# A nanobody against a TerB family protein

The binder covers a mostly helical surface of a TerB family tellurite resistance protein from Haliscomenobacter sp., where nonpolar side chains lie among polar and acidic ones. It is a nanobody that reaches this surface with its CDR1 and CDR3 loops. All structures and binding effects here come from computation, with none measured in the laboratory.

Target sequence: MDTTQLYDALGELIYAVAKVDGLVQDTEISKLKEVLENHPWSNEIKWSFDYENRKENTPDEAFAKALQTCKDFGPSAEYAFVIEVLQAVSEASDGTSVQESGLIDRFQQELTGYFQRQ

Starting nanobody: QVQLVESGGGLVQAGGSLRLSCAASGRTLRYFIVGWFRQAPGKERESVAAIIFSTGETHYADSVKGRFTISRDNSKNTVYLQMNSLKPEDTAVYYCAAEYLVPGFGYGNYRYWGQGTQVTVSS

Computed backbone of the complex, before any changes:
Amino acid sequence: MDTTQLYDALGELIYAVAKVDGLVQDTEISKLKEVLENHPWSNEIKWSFDYENRKENTPDEAFAKALQTCKDFGPSAEYAFVIEVLQAVSEASDGTSVQESGLIDRFQQELTGYFQRQ
Amino acid sequence: QVQLVESGGGLVQAGGSLRLSCAASGRTLRYFIVGWFRQAPGKERESVAAIIFSTGETHYADSVKGRFTISRDNSKNTVYLQMNSLKPEDTAVYYCAAEYLVPGFGYGNYRYWGQGTQVTVSS
């Protein structure tokens, strides 16, 4: 499992969070570009997000795919950045919805539980 | 980014109690682990207690178990340290620190730190 797959999964997670309430908002896209401005993997993350968005996959499909990729990748210090980006994007609209915070909670909690059992 | 402000320090006699507060602004601590650290003059900074903000799960240094209690208030975005049965060796600057809880990692370096609050325990 290589680093490219981790950042593809981040793009899928961002899409899932942004889409979970229906439409991906322009404010969320703008915030994503802002937080990724100087990240070395920004193009990969954005490409992955754009791919999921163009395909209009469901939030559940995108989330499940990304979560499995992270489980297969294993523990990484990058998950702090991942969670920070998800939180920032979720806050970019009219506040974070219960559905958005629920997905971020599930990501953090399910991965923590998975890695503890391995 | 998150800003942390400690309060509640002061001078107290041995055997007394103090309650420290760490108020966070800028971002909710929902996805964070929050810790209290202390540094006495001439000593290295040491971990005192930590709490996973979302679950309330706690950890304590052996030197404070049974005397100190860490807790949080979700609605106030605040973490507390209740310090009972204080001893002169508890004298230190107490710091609040926070970092995102990273799946699969133990508690690593904390990025966000408060300025500290002085606790002085007189005999």

Numbering runs sequentially along each chain, without an antibody scheme. Every edit is in the nanobody, and each mutant is compared with the working design, the best one so far.

## CDR3 against the helices

What follows from Leu101Gln and Val102Leu? Leu101 rests against the target's Gln108 and hydrogen-bonds to it through the backbone, while Val102 touches the target's Ala80.

Computed binding goes down, so the starting nanobody remains the working design. Both new residues keep the old partners, and the contacts do not explain the drop.

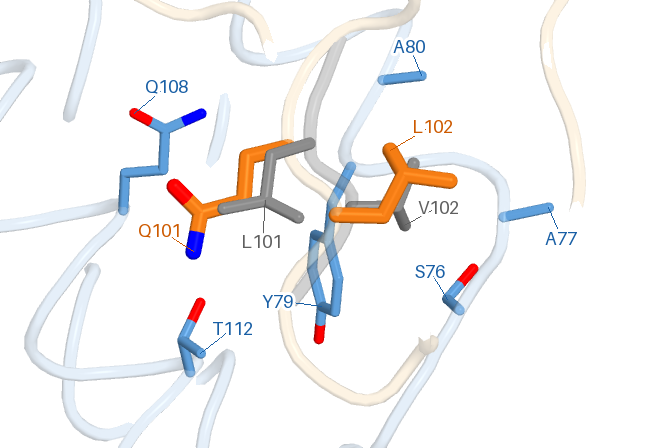
Leu101Gln and Val102Leu near the target's Ala80 and Gln108, with old side chains gray, new ones orange and target residues blue. These views use one predicted model apiece and draw its polar contacts as dashes; some don't hold up in repeat predictions, and the text doesn't count them.

How does the design fare with Val102Ile and Phe105Leu? Val102 meets the target's Ala80, and Phe105 covers its Pro75, Ser76 and Ala77.

Computed binding goes up, and both edits enter the working design. The same partners remain, and the binder's Pro103 now also reaches the target's Thr112. The nonpolar side chains may fit more snugly, though neither edit can be credited alone.

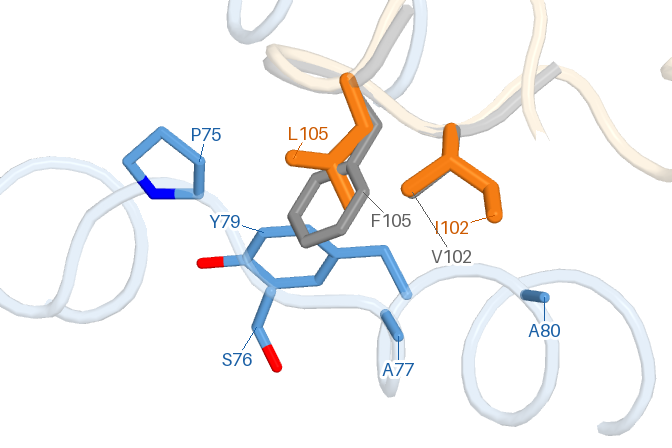
Phe105Leu and Val102Ile beside the target's Pro75, Ser76, Ala77 and Ala80.

What about Leu101Phe with Gly104Arg? Leu101 contacts the target's Gln108, and Gly104 only grazes its Pro75 and Phe115.

Computed binding holds about level, and neither edit is kept. Phe101 reaches the target's Tyr79, Ala80, Ile83, Leu111 and Phe115 but loses the Gln108 hydrogen bond, while Arg104 makes little contact. The binder's Tyr31 leaves the target's Ile83, and its Ile102 leaves Ala80, so gains and losses may cancel.

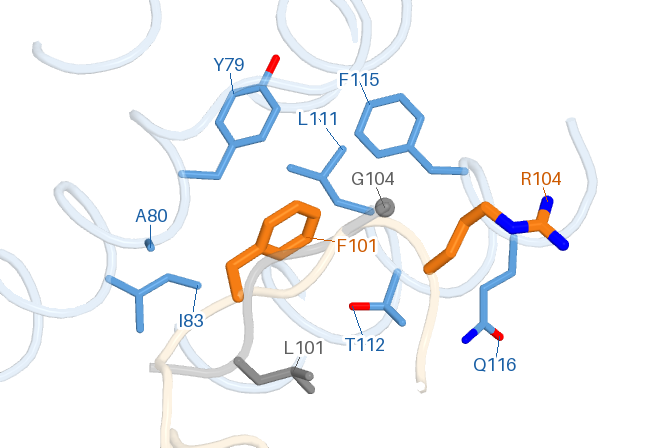
Leu101Phe and Gly104Arg with the target's Tyr79, Ile83, Leu111 and Phe115.

## Both loops, around the target's Ala80 and Gln87

What happens with Phe32Leu, Glu99Asp, Ile102Val and Pro103Gly together? Phe32 brushes the target's Gln87 and Glu99 its Ala80. Ile102 sits on Ala80, and Pro103 nestles among the target's Tyr79, Gln108, Leu111, Thr112 and Phe115.

Computed binding goes down sharply, and the mutant is dropped. It cannot be placed reliably on the target. Every edit shrinks a side chain, which may cost packing or loop support.

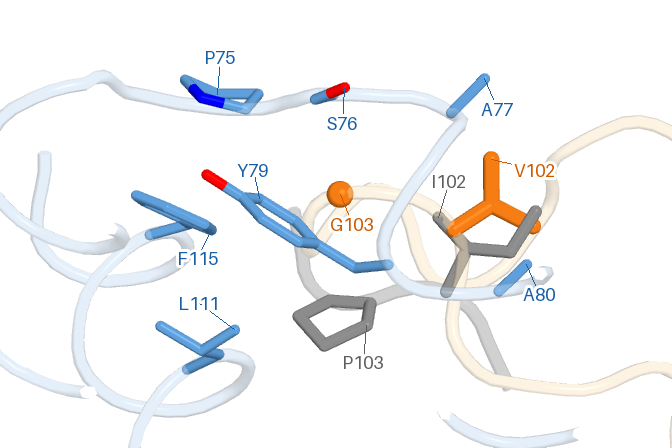
Pro103Gly and Ile102Val near the target's Tyr79, Ala80, Leu111 and Phe115.

Where do Arg27Lys, Thr28Phe, Phe32Leu and Glu99Ser lead? Arg27 touches the target's Gln87 and forms a salt bridge with its Glu91, and Thr28 makes a backbone hydrogen bond to Gln87. Phe32 and Glu99 only skim the target.

Computed binding goes far down, with no dependable pose, and the working design stands. Like the previous mutant, this one alters positions 32 and 99, which might support the loops despite their slight contact.

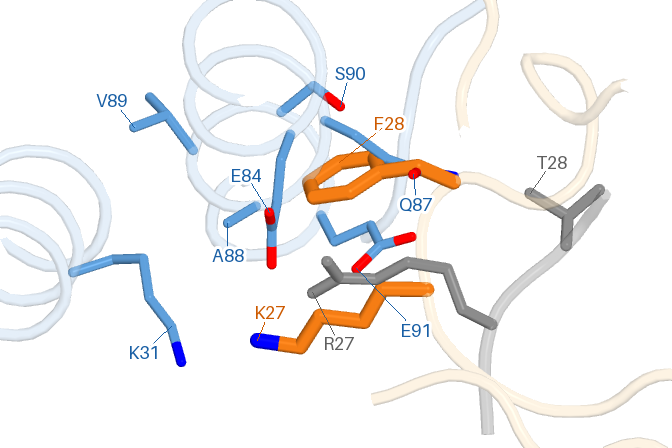
Thr28Phe and Arg27Lys, laid onto the earlier design's pose, near the target's Gln87, Ala88 and Glu91.

What comes of Phe32Tyr and Tyr107Phe? Phe32 lies at the fringe of the target's Gln87, and the binder's Tyr107 has no lasting contact with the target.

Computed binding goes up, and both edits are carried forward. Neither residue gains a partner, while the binder's Pro103 loses the target's Thr112 and its Leu105 loses Pro75 and Ser76. The contacts leave this improvement unexplained.

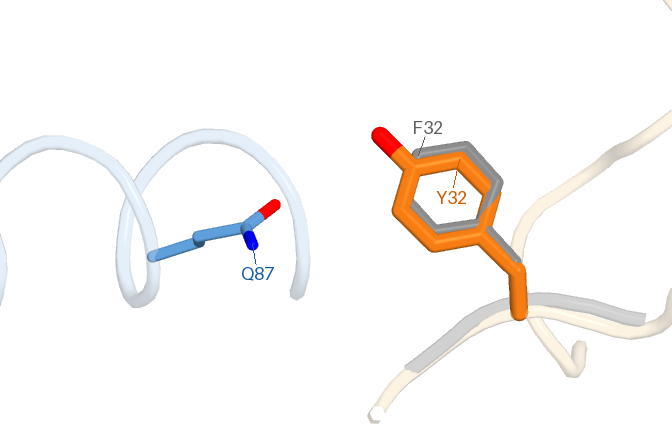
Phe32Tyr beside the target's Gln87.

## CDR3 near the target's Ile83 and Gln108

What is the effect of Tyr100Ser with Leu101Thr? Tyr100 lies across the target's Ala80, Ile83 and Glu84 and hydrogen-bonds to its Gln87. Leu101 contacts the target's Gln108.

Computed binding goes down steeply, so both edits are discarded. No trustworthy pose emerges. Serine retains a hydroxyl but probably cannot cover the surface that the ring did.

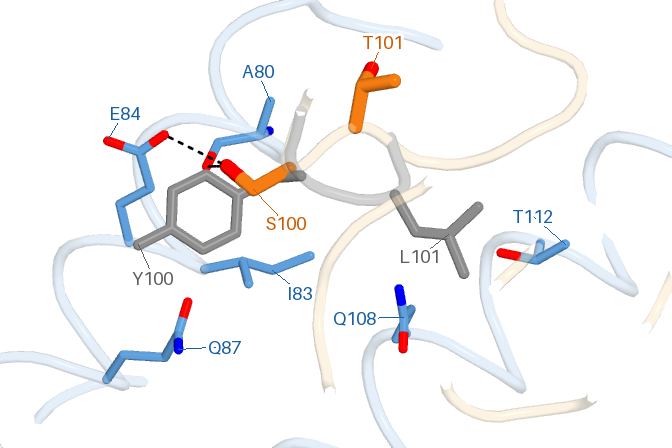
Tyr100Ser and Leu101Thr with the target's Ala80, Ile83, Glu84, Gln87 and Gln108.

And if Tyr100Ser is paired with Gly106Leu? Tyr100 has the contacts just described, while Gly106 has no steady partner.

Again computed binding goes down a long way, the placement is uncertain, and nothing is kept. Suspicion falls on the shared edit, Tyr100Ser.

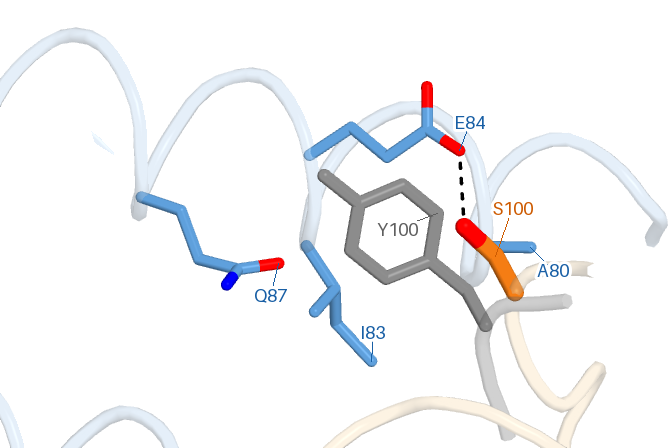
Tyr100Ser beside the target's Ala80, Ile83, Glu84 and Gln87.

How do Leu101Thr and Gly106Leu behave together? Leu101 leans on and hydrogen-bonds to the target's Gln108, and Gly106 makes no regular contact.

Computed binding goes down, and the working design is unchanged. Thr101 keeps the backbone hydrogen bond but loses the packing, perhaps because it is shorter, and Leu106 finds no partner. The pose survives, which further implicates Tyr100Ser in the two larger drops.

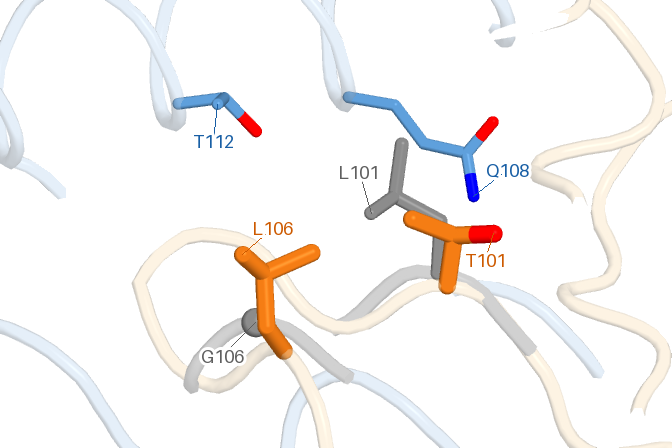
Leu101Thr and Gly106Leu with the target's Gln108 and Thr112.

## Across the face of the target

What do Tyr31Phe and Leu105Asp do? Tyr31 fits among the target's Ile83, Gln87, Ser101, Ile104 and Gln108, with a backbone hydrogen bond to Gln108. Leu105 touches the target's Ala77.

Computed binding goes down heavily, and the pair is set aside. Phe31 keeps all those contacts, whereas Asp105 loses touch with the target. A negative charge probably suits this nonpolar spot poorly, although the missing hydroxyl at position 31 may also matter.

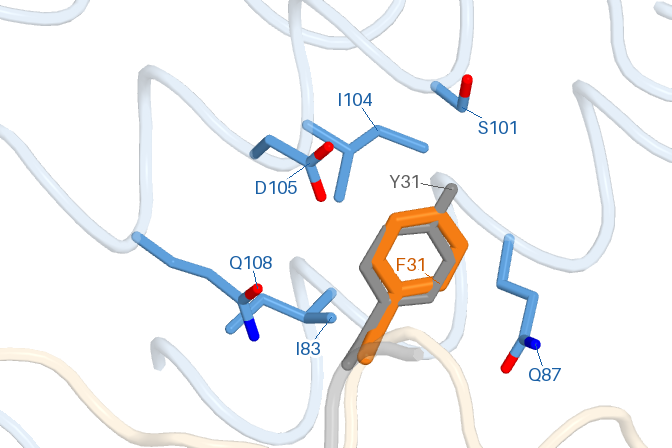
Tyr31Phe among the target's Ile83, Gln87, Ser101, Ile104 and Gln108.

What results from Arg27Ala and Ile102Leu? Arg27 touches the target's Gln87 and pairs with its Glu91, while Ile102 rests on its Ala80.

Computed binding goes far down, with no credible pose, and neither edit stays. Leucine at 102 still allowed a pose in the first mutant, so losing arginine's reach and charge is the likelier cause.

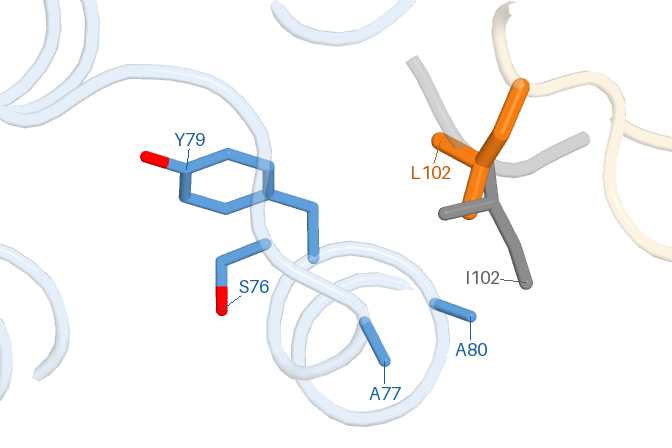
Ile102Leu near the target's Ser76, Ala77, Tyr79 and Ala80.

What happens when Tyr100Pro, Leu101Thr, Pro103Gly and Gly106Leu are combined? On the target, Tyr100 contacts Ala80, Ile83, Glu84 and Gln87, Leu101 holds Gln108, and Pro103 meets Tyr79, Gln108, Leu111 and Phe115. Gly106 has no settled partner.

Computed binding goes up, and this mutant becomes the working design. The pose shifts. Pro100 still covers the target's Ala80, Ile83 and Glu84, Thr101 keeps the backbone bond, and Gly103 makes little contact. The binder's Ile102 moves from Ala80 to Tyr79, Gln108 and Leu111, and Leu106 reaches Phe115, together replacing the packing of Pro103.

In CDR1, Tyr32 now hydrogen-bonds to the target's Glu84 and Gln87, and Arg27 trades Glu91 for Glu84. Moving the rigid proline and the flexible glycine plausibly reshapes CDR3, which would explain why edits from poorer mutants work in this combination.

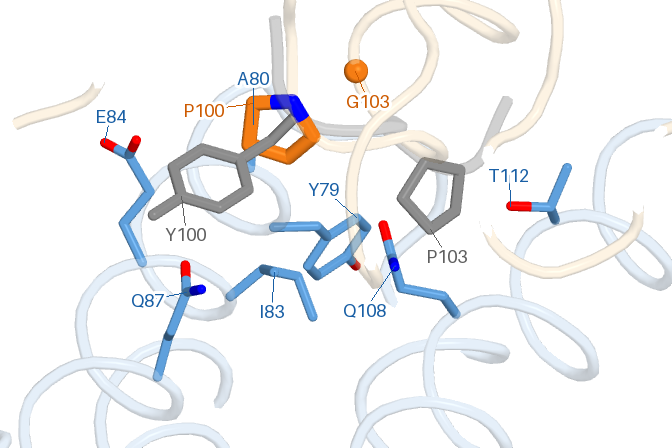
Tyr100Pro and Pro103Gly with the target's Tyr79, Ala80, Ile83 and Glu84.

## CDR1 and the target's acidic residues

How does the design respond to Arg30Asp and Ile102Val? Arg30 touches the target's Ser101 and forms a salt bridge with its Asp105. Ile102 lies against the target's Tyr79, Leu111 and Gln108, with a backbone hydrogen bond to the last.

Computed binding goes down sharply, no reliable pose remains, and the edits are dropped. Asp30 would probably repel the target's Asp105, and valine may fill the new site of Ile102 less well.

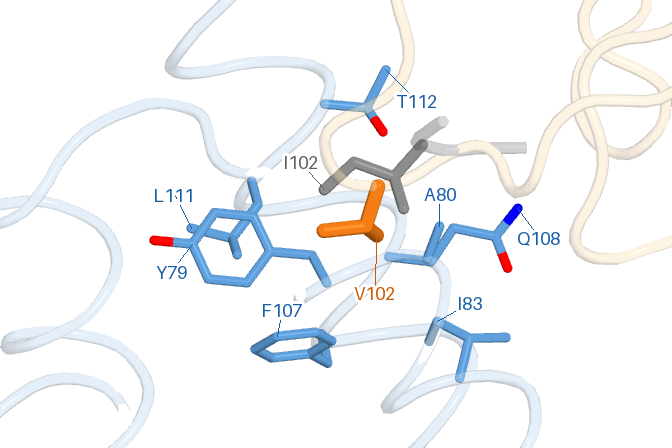
Ile102Val near the target's Tyr79, Gln108 and Leu111.

What about Arg27His with Tyr31Asn? Arg27 pairs with the target's Glu84 and touches its Gln87. Tyr31 sits among the target's Ile83, Gln87, Ser101 and Ile104 and bonds to Gln108 through the backbone.

Computed binding goes down by a wide margin, leaving the pose in doubt and the working design unchanged. Histidine is shorter than arginine and mostly uncharged, and asparagine lacks a ring to lay against the isoleucines, so either could be responsible.

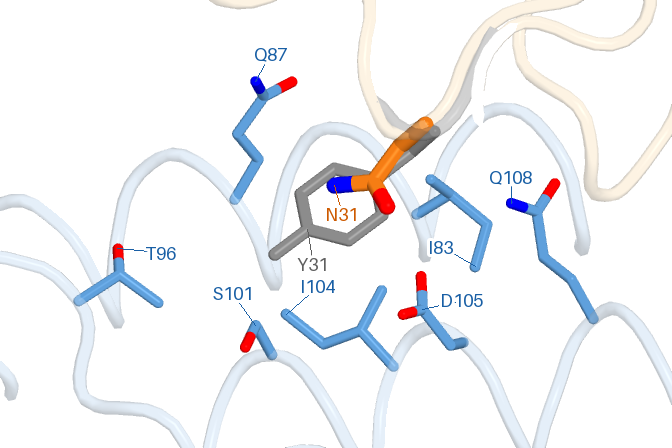
Tyr31Asn, laid onto the earlier design's pose, with the target's Ile83, Gln87, Ile104 and Gln108.

What comes of Arg27Asn with Tyr31Trp? Arg27 again starts from its salt bridge with the target's Glu84, and Tyr31 from its place by the target's Ile83 and Ile104.

Computed binding goes far down, and this mutant, lacking a convincing pose, is also set aside. Asparagine cannot form the salt bridge, and tryptophan may be too bulky. The two effects cannot be separated.

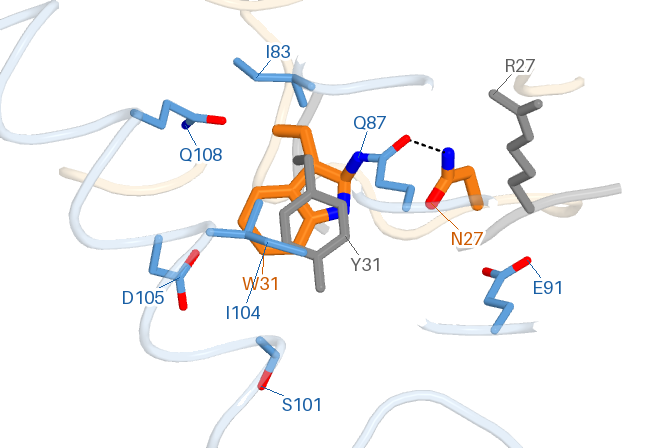
Tyr31Trp and Arg27Asn near the target's Ile83, Gln87, Glu91 and Ile104.

## What this target wants

The best design carries Phe32Tyr, Tyr100Pro, Leu101Thr, Val102Ile, Pro103Gly, Phe105Leu, Gly106Leu and Tyr107Phe. Its computed binding is far above that of the start, and its interface is predicted with confidence.

Final nanobody: QVQLVESGGGLVQAGGSLRLSCAASGRTLRYYIVGWFRQAPGKERESVAAIIFSTGETHYADSVKGRFTISRDNSKNTVYLQMNSLKPEDTAVYYCAAEPTIGGLLFGNYRYWGQGTQVTVSS

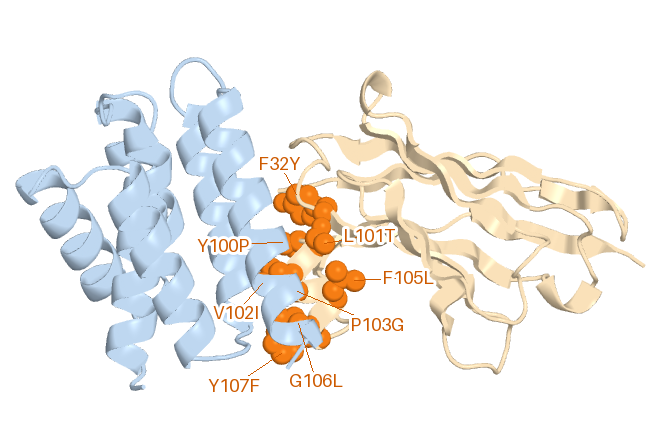
The whole final complex, with the target pale blue, the binder pale orange and side chains that differ from the start as orange spheres.

The predictions favor arginines at binder positions 27, 30 and 111, facing the target's Glu84 and Asp105. They favor Tyr31 against the target's Ile83 and Ile104, with Tyr32 and Tyr112 offering hydrogen bonds to Glu84. Backbone hydrogen bonds tie binder positions 31, 101 and 102 to the target's Gln108, and position 28 to its Gln87.

In CDR3 they favor nonpolar side chains on a loop shaped by Pro100 and Gly103. Pro100 covers the target's Ala80 and Ile83, Ile102 its Tyr79 and Leu111, Leu105 its Thr112, Leu106 its Phe115, and Phe107 its Pro75 to Ala77.

The predictions argue against replacing Arg27 or Tyr31, putting aspartate at 30 or 105, using serine at 100, or shrinking positions 32 and 99 together. Each of these changes came with other edits, so the blame for any one remains an inference.